# Mutating an antibody Fv against a UPF0033 domain protein

A proline wedged between a cysteine and a methionine, where a loop runs into a helix, was the landmark of this site on the target, a UPF0033 domain-containing protein from Piscirickettsiaceae. Every structure and binding change here was computed, and none was measured.

Target sequence: MEHVDVSGLPCPMPLLKLKQAMARSPEEAQFELWSTDPGSCRDIPAFCAQQGMTCEELVTEQEELYAFRVCRQG

Starting Fv: VH: EVQLVESGGGLVQPGGSLRLSCVASGLTFDDYGLSWVRQAPGKGLEWVSAIFAEVDRTYYSDSVKGRFTISRDSSMNTLYLQMDSLRVEDTAVYFCARGLWDGDYSSGSSDDDREYWGQGTLVTVSS VL: QSVVTQPPSVSAAPGQKVTISCSGGSFKSSILRFSWYQQLPGTAPKLLIYDSKRADSGIPDRFSGSKSGTSATLDITGLQTGDEADYYCGTLDSRKSSLVFGGGTKLTVL

Computed backbone of the complex, before any changes:
């Protein structure tokens, strides 16, 4: 599993950085993305749905910190 | 040689239009956010607009929203700013920049990951 | 008025240290990323510091940045007359998807 920490970056950087990480790591099946951008709650699931990937929003202890687990469909 | 070169500035009356261009040499626009930043004479920096073509997103400061349009021609490695309904307050040197939001400078190993700025082009809006 | 606040000017003698502050007190919490730019007279801005790290190895290590909460500082040691410039901090505003610059600080080396 690869971690992608984009906390502090605005939309659309969480989506762009996730796409870049997936391109750099084609063998990796799972990514965990950390974002402080509320637009990620729309953008990341929508991207995953478009690509046929699963997206699970994880519970965090920080109110403004969002976390996502993205899995490729094999 | 790596550089960004802006052009298209000039003198225009209020209500007029201009189109700015920024051409890259020795570097790629692909996979980067591209921005326009302006600086009024004797004033500070103001971010104007950004485009992230790879994800089909454009963003504008409130001061230009609805009047300016940012766009990119990937075949010509060129960034544009169409400026309509110009106001005196829009008078500034306009800089193009690559990579303002990308923010990964920790490696220090590749010029492709660095932030670059052009020299600026002056837009004067006056009667 | 800018929502990111900097002192309008600072000065020090050659060889001394200067500290330039940047406050984004109207933004939420400690997850802000700050940038610092140098603008020499008649030139485009140059990125010096991003997220408390020098932007590249060509930036002298006498330039350094730090962050605490919604505030950041730029430290310049061993001041040289060539350091006279305007210095801007910037931060990213997640709610507006925008970059916000401070008002700038004019550094004079006396």
């Amino acid at each position: 599993m690869e971690h992608v920490d984009v906390s502090g970056l605005p939309c659309p950087m969480p989506l762009l950085k996730l796409k870049q990480a997936m391109a750099r790591s084609p063998e990796e099946a799972q990514f965990e993305l950390w974002s402080t951008d509320p637009g990620s709650c729309r953008d990341i699931p929508a991207f995953c749905a478009q690509q046929g990937m699963t997206c699970e929003e994880l519970v965090t202890e920080q109110e403004e910190l969002y976390a996502f687990r993205v899995c490729r469909q094999g | 040689e790596v550089q960004l070169v802006e052009s298209g500035g000039g003198l225009v009356q209020p209500g007029g239009s201009l189109r700015l261009s920024c051409v890259a040499s020795g570097l790629t626009f692909d996979d980067y956010g591209l921005s326009w930043v302006r600086q009024a004479p004797g004033k500070g920096l103001e971010w104007v607009s950004a485009i992230f073509a790879e994800v089909d997103r454009t963003y504008y400061s409130d001061s230009v929203k609805g009047r300016f349009t940012i766009s990119r021609d990937s075949s010509m490695n060129t960034l544009y700013l169409q400026m309509d309904s110009l106001r005196v307050e829009d008078t500034a040197v306009y800089f193009c920049a690559r990579g303002l939001w990308d923010g990964d400078y920790s490696s220090g190993s590749s010029d492709d990951d660095r932030e670059y700025w052009g020299q600026g082009t002056l837009v004067t809006v006056s009667s | 008025q800018s929502v990111v606040t900097q002192p309008p000017s600072v000065s020090a003698a050659p060889g001394q240290k200067v500290t330039i502050s940047c406050s984004g007190g109207s933004f939420k919490s400690s997850i802000l990323r700050f940038s610092w730019y140098q603008q020499l007279p008649g030139t485009a801005p140059k990125l010096l510091i991003y997220d408390s790290k020098r932007a590249d190895s060509g930036i002298p290590d006498r330039f350094s940045g730090s962050k605490s909460g919604t505030s950041a500082t730029l430290d310049i040691t061993g001041l040289q007359t060539g350091d006279e410039a305007d210095y801007y901090c910037g931060t990213l505003d997640s709610r507006k998807s925008s970059l916000v610059f401070g008002g700038g600080t004019k550094l004079t080396v006396l």

Numbering is sequential along each chain. Binder residues are marked heavy or light, and all others belong to the target. Initially, heavy CDR-H2 surrounded that proline, P12, while the light chain covered the preceding loop from S7 to C11. Each step was made on the working design, meaning the best one so far.

## Step 1: heavy V55M + light S94K

This variant was predicted to associate less readily than the starting Fv and was dropped. Heavy V55 had rested against P12 and L15, and light S94 against P10. The mutant could not be placed reliably, so its contacts offered no explanation, and neither mutation could be singled out.

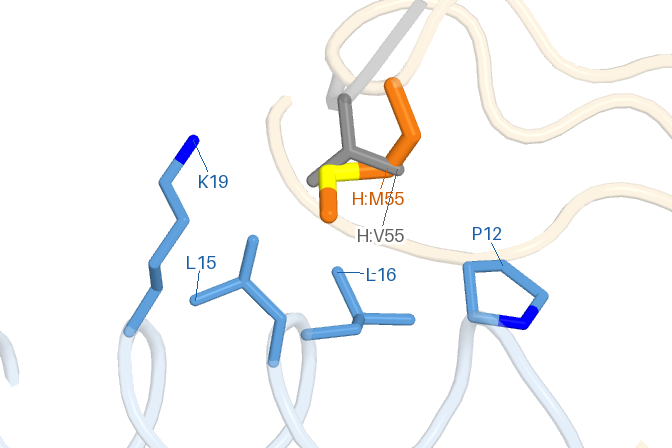
Heavy V55M with the old side chain gray, the new one orange, and target P12, L15, L16 and K19 blue. Here and below, any dashes link polar atoms that lie close in one sampled model; only those that persist from model to model count as bonds in the text.

## Step 2: heavy D31T

Judged against the working design, heavy D31T conferred no real change in predicted binding and was not kept. This CDR-H1 position hydrogen-bonded to Q20 through its backbone both before and after, which probably made the side chain unimportant. A salt bridge also appeared between heavy E54 and K19, without evident benefit.

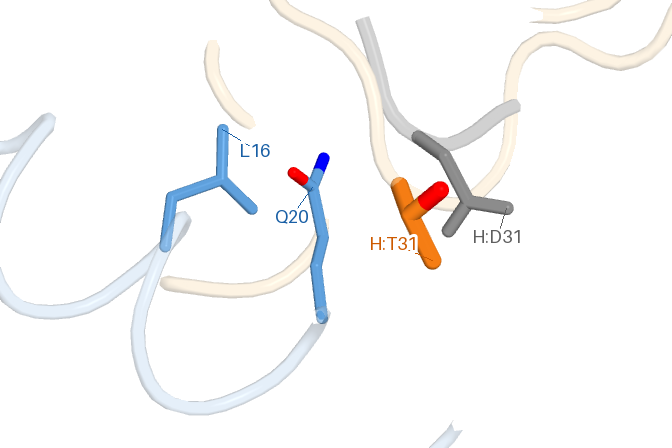
Heavy D31T beside target L16 and Q20.

## Step 3: light I31L

The computed binding call for light I31L was essentially no change, so isoleucine stayed. In CDR-L1, it had touched S7 and T36, whereas leucine touched T36 and L65. These equally sized hydrophobic residues apparently made an even trade.

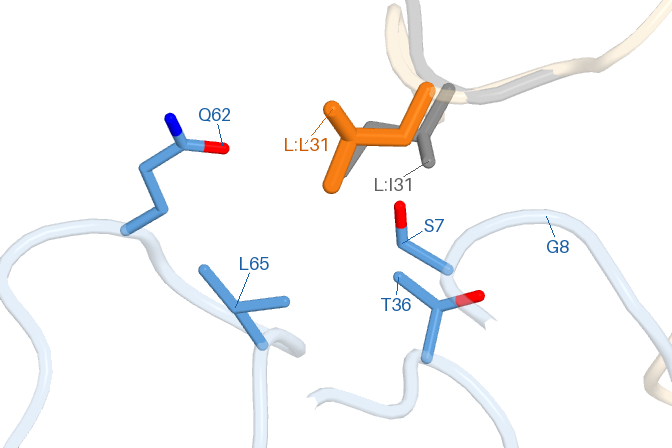
Light I31L near target S7, T36, Q62 and L65.

## Step 4: light R33K

With light R33K, predicted affinity was similar, and arginine was retained. Lysine preserved this CDR-L1 position's hydrogen bond to the S7 backbone and its contact with G8. It let go of L9, and light I31 lost S7. Another long, positive hydrogen-bond donor seemed an adequate substitute.

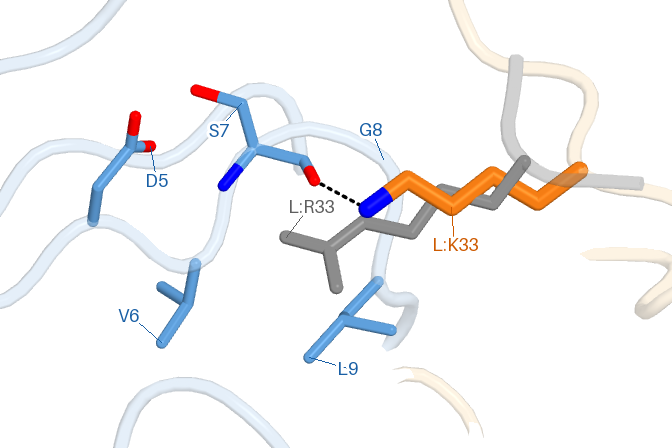
Light R33K alongside target D5 through L9.

## Step 5: heavy G103P + light L92T

This pair was predicted to render the Fv a more potent binder, and it became the working design. In CDR-L3, light L92 had leaned on L9 and P10. Threonine kept P10 and added a hydrogen bond to the G8 backbone, something a leucine side chain cannot offer.

Heavy position 103, in CDR-H3, made no lasting contact as either glycine or proline, but neighbouring heavy D102 now reached L9 and K17, perhaps because proline stiffened the loop. Heavy E54 gained a salt bridge to K19. Meanwhile heavy R57 lost P12, light S94 drew back from P10, and light S97 lost its bond to the C11 backbone. Neither mutation was tested alone, so the credit belonged to the pair.

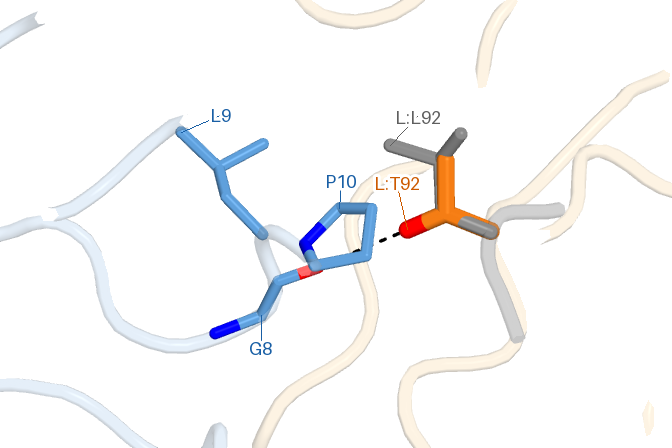
Light L92T with target G8, L9 and P10.

## Step 6: light S94N

The light S94N variant was expected to associate about as readily as the working design and was set aside. Serine had only grazed P10 and D37. Asparagine settled against P10 and hydrogen-bonded to T36, while light S30 gained hydrogen bonds to E64. Such polar bonds may only repay the cost of displacing water.

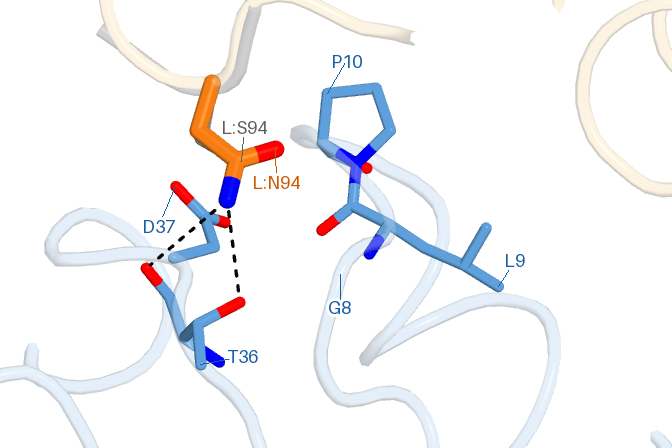
Light S94N near target P10, T36 and D37.

## Step 7: heavy V55I

Against the working design, heavy V55I left modelled binding about the same, so valine stayed. Both branched side chains covered P12 and L15, with isoleucine exchanging L16 for K19.

CDR-H3 contacts shifted too. Heavy P103 met L9 and heavy D104 formed salt bridges with K17 and R24, while heavy D102 lost L9 and K17 and heavy Y105 lost Q20. The gains and losses may have cancelled.

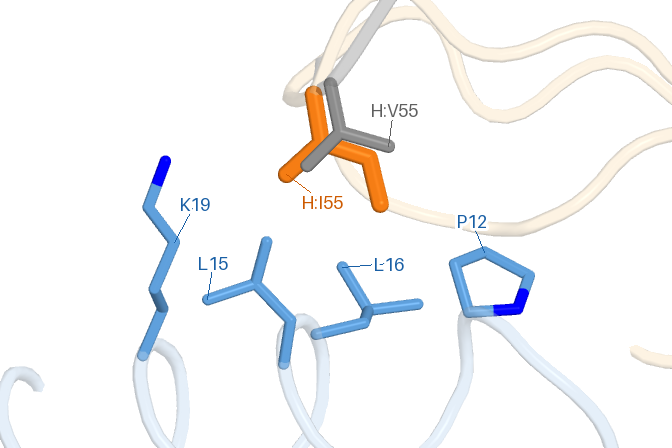
Heavy V55I among target P12, L15, L16 and K19.

## Step 8: light I31Y

The predicted binding call for light I31Y was a gain, and the mutation was carried forward. Tyrosine retained isoleucine's contacts with S7 and T36, extended to Q62, E64 and L65, and hydrogen-bonded to Q62. A broad ring with a polar tip plausibly spanned these target loops in a way that neither isoleucine nor leucine could.

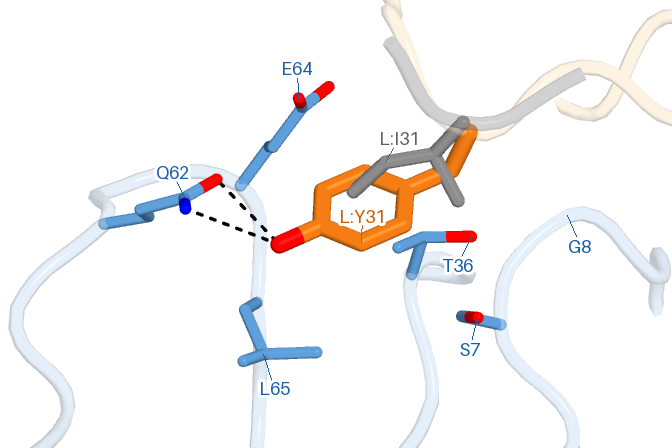
Light I31Y with target S7, T36, Q62, E64 and L65.

## Step 9: heavy F52L

With heavy F52L, computed affinity was lower, and phenylalanine stayed. Its ring, in CDR-H2, had covered P12, M13 and L16. Leucine reached L15 but gave up M13. Heavy V55 also lost P12, and light T92 lost its bond to G8. The larger, flat side chain probably seated the binder better on this hydrophobic patch.

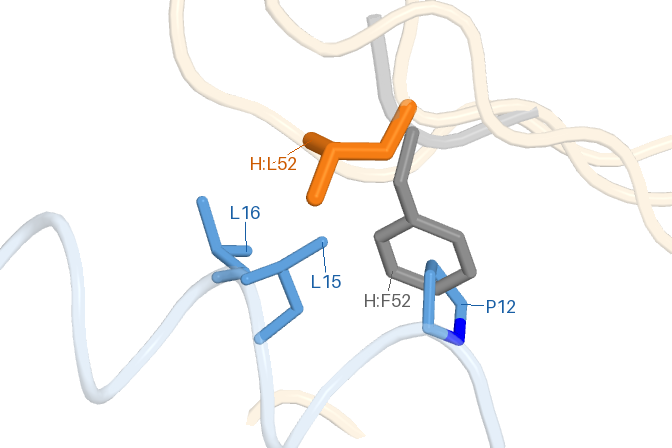
Heavy F52L near target P12, L15 and L16, with the old binder laid onto the new pose.

## Step 10: heavy S106N + light Y31Q

These mutations were predicted to make the Fv a less potent binder and were discarded. The backbone of heavy S106, in CDR-H3, had hydrogen-bonded to Q20 and R24, whereas asparagine held no consistent contact. Light Q31 kept only T36 from the surface that tyrosine had covered. Either loss could have been responsible.

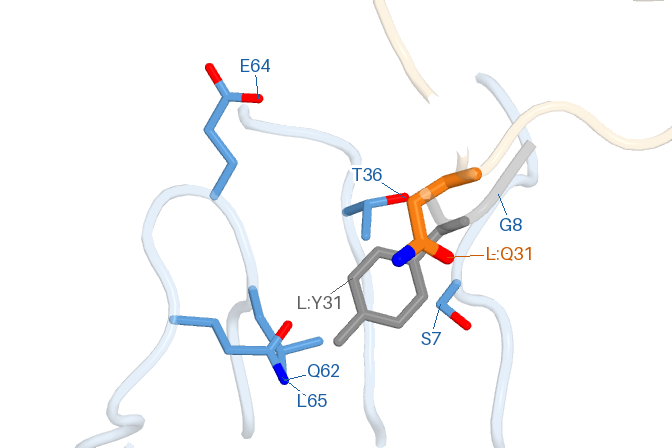
Light Y31Q with target S7, T36, Q62, E64 and L65.

## Step 11: heavy Y59F

The heavy Y59F variant was modelled as associating about as readily as the working design and was not adopted. Either ring at this CDR-H2 position lay against P12, and phenylalanine also touched C11, so the hydroxyl looked dispensable. The salt bridge from heavy R57 to D43 disappeared without an evident net cost.

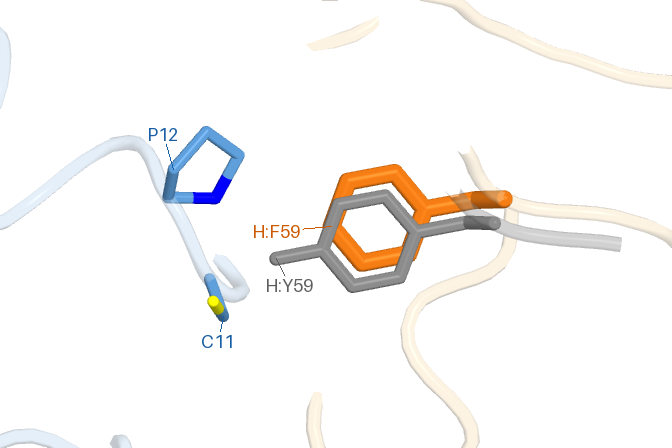
Heavy Y59F beside target C11 and P12.

## Step 12: heavy D102G + light Y31N

Judged against the working design, this pair conferred greatly diminished predicted binding and was rejected. Heavy D102 had contacted L9 and M13 and paired its charge with K17. Glycine offered only a backbone hydrogen bond to K17. Light N31 replaced tyrosine's wide footprint with just a hydrogen bond to S7.

Heavy E54 also lost L16 and its K19 salt bridge, and light T92 lost its G8 bond. A new salt bridge from heavy D113 to R24 did not compensate. Shrinking side chains on both chains at once may have loosened the whole interface.

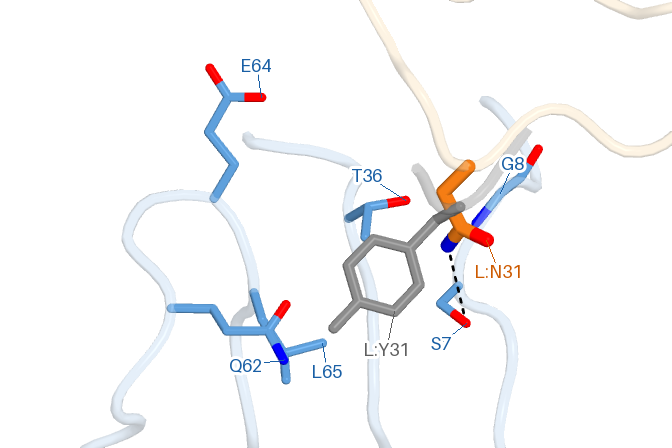
Light Y31N with target S7, T36, Q62, E64 and L65.

## Step 13: heavy Y59W + light T92V

The computed binding call for this pair was a loss, and neither mutation was kept. Valine resembles threonine in shape and still touched P10, but it had no hydroxyl for the G8 backbone. Heavy W59 kept P12 and added C11.

Elsewhere, heavy R57 lost its D43 salt bridge, while light S30 bonded to E64, light R33 paired with D5, and light S97 met P10. The missing G8 bond was a plausible cause, although the bulky tryptophan could not be excluded.

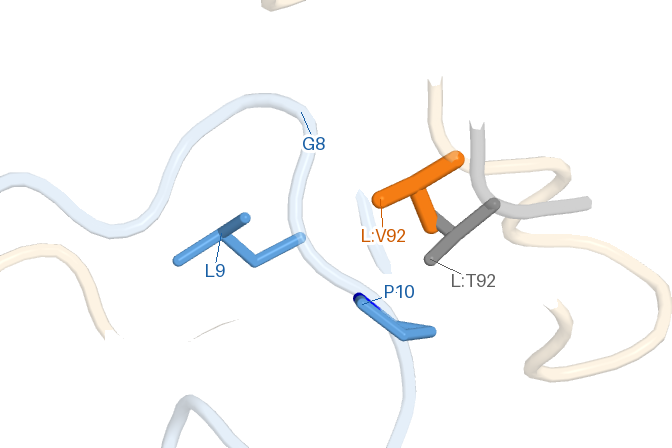
Light T92V with target G8, L9 and P10.

## Step 14: light R33T

With light R33T, predicted affinity was lower, so arginine remained. It had hydrogen-bonded to the backbones of D5 and S7 and lain along L9. Threonine merely brushed S7 and G8, and light Y31 lost S7. Since lysine had been tolerated earlier, the position seemed to need length, positive charge or both.

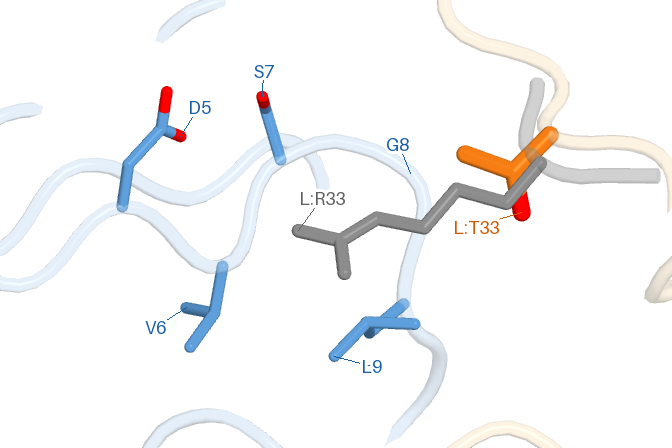
Light R33T alongside target D5 through L9.

## Step 15: heavy Y105M

Heavy Y105M was predicted to render the Fv a more potent binder and was kept. The CDR-H3 tyrosine had rested on M13, L16 and Q20, yet methionine made no persistent contact, and heavy W101 lost P10 and M13 as well. The contacts did not explain this gain.

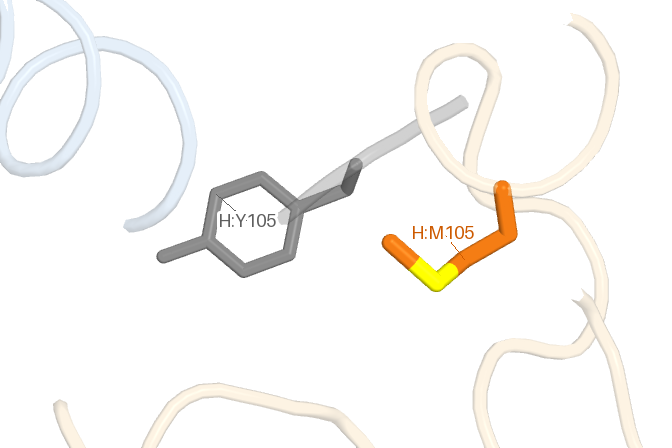
Heavy Y105M, with the old binder laid onto the new pose and no target residue close enough to draw.

## The resulting design

The best design combined heavy G103P + heavy Y105M + light I31Y + light L92T. Its predicted binding was far better than that of the starting Fv, with moderate confidence in the modelled interface.

Final Fv: VH: EVQLVESGGGLVQPGGSLRLSCVASGLTFDDYGLSWVRQAPGKGLEWVSAIFAEVDRTYYSDSVKGRFTISRDSSMNTLYLQMDSLRVEDTAVYFCARGLWDPDMSSGSSDDDREYWGQGTLVTVSS VL: QSVVTQPPSVSAAPGQKVTISCSGGSFKSSYLRFSWYQQLPGTAPKLLIYDSKRADSGIPDRFSGSKSGTSATLDITGLQTGDEADYYCGTTDSRKSSLVFGGGTKLTVL

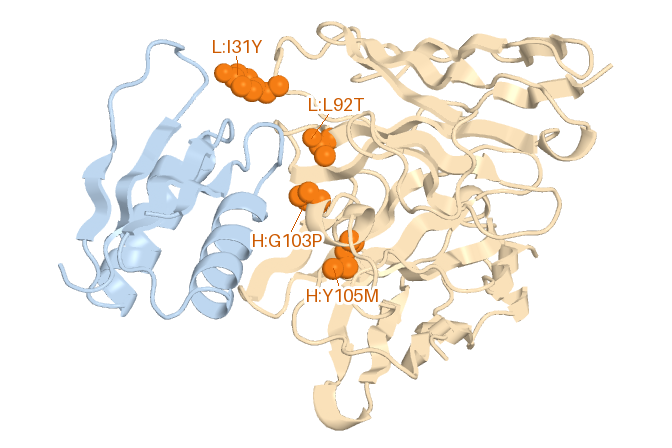
The whole final complex, with the target pale blue, the binder pale orange and the mutated side chains as orange spheres.

## What this target wanted

Around P12, M13, L15 and L16, the predictions favored hydrophobic cover from CDR-H2: phenylalanine at heavy 52, valine or isoleucine at heavy 55, and tyrosine or phenylalanine at heavy 59. In the final model, acidic heavy E54, D102 and D104 met the basic K17, K19 and R24, though none was tested alone.

On the light chain, they favored tyrosine at 31 to reach from S7 to the Q62 loop, and a long, positive donor at 33 for the backbone near S7. Threonine at light 92, bonded to G8, was favored together with proline at heavy 103. Methionine at heavy 105 was preferred for reasons that remained unclear.

The predictions argued against leucine at heavy 52 and a short side chain at light 33. Less certainly, because the mutations came in pairs, they also disfavored an amide at light 31, glycine at heavy 102 and removal of the hydroxyl at light 92. Extra hydrogen bonds or salt bridges alone were an unreliable guide to better predicted binding.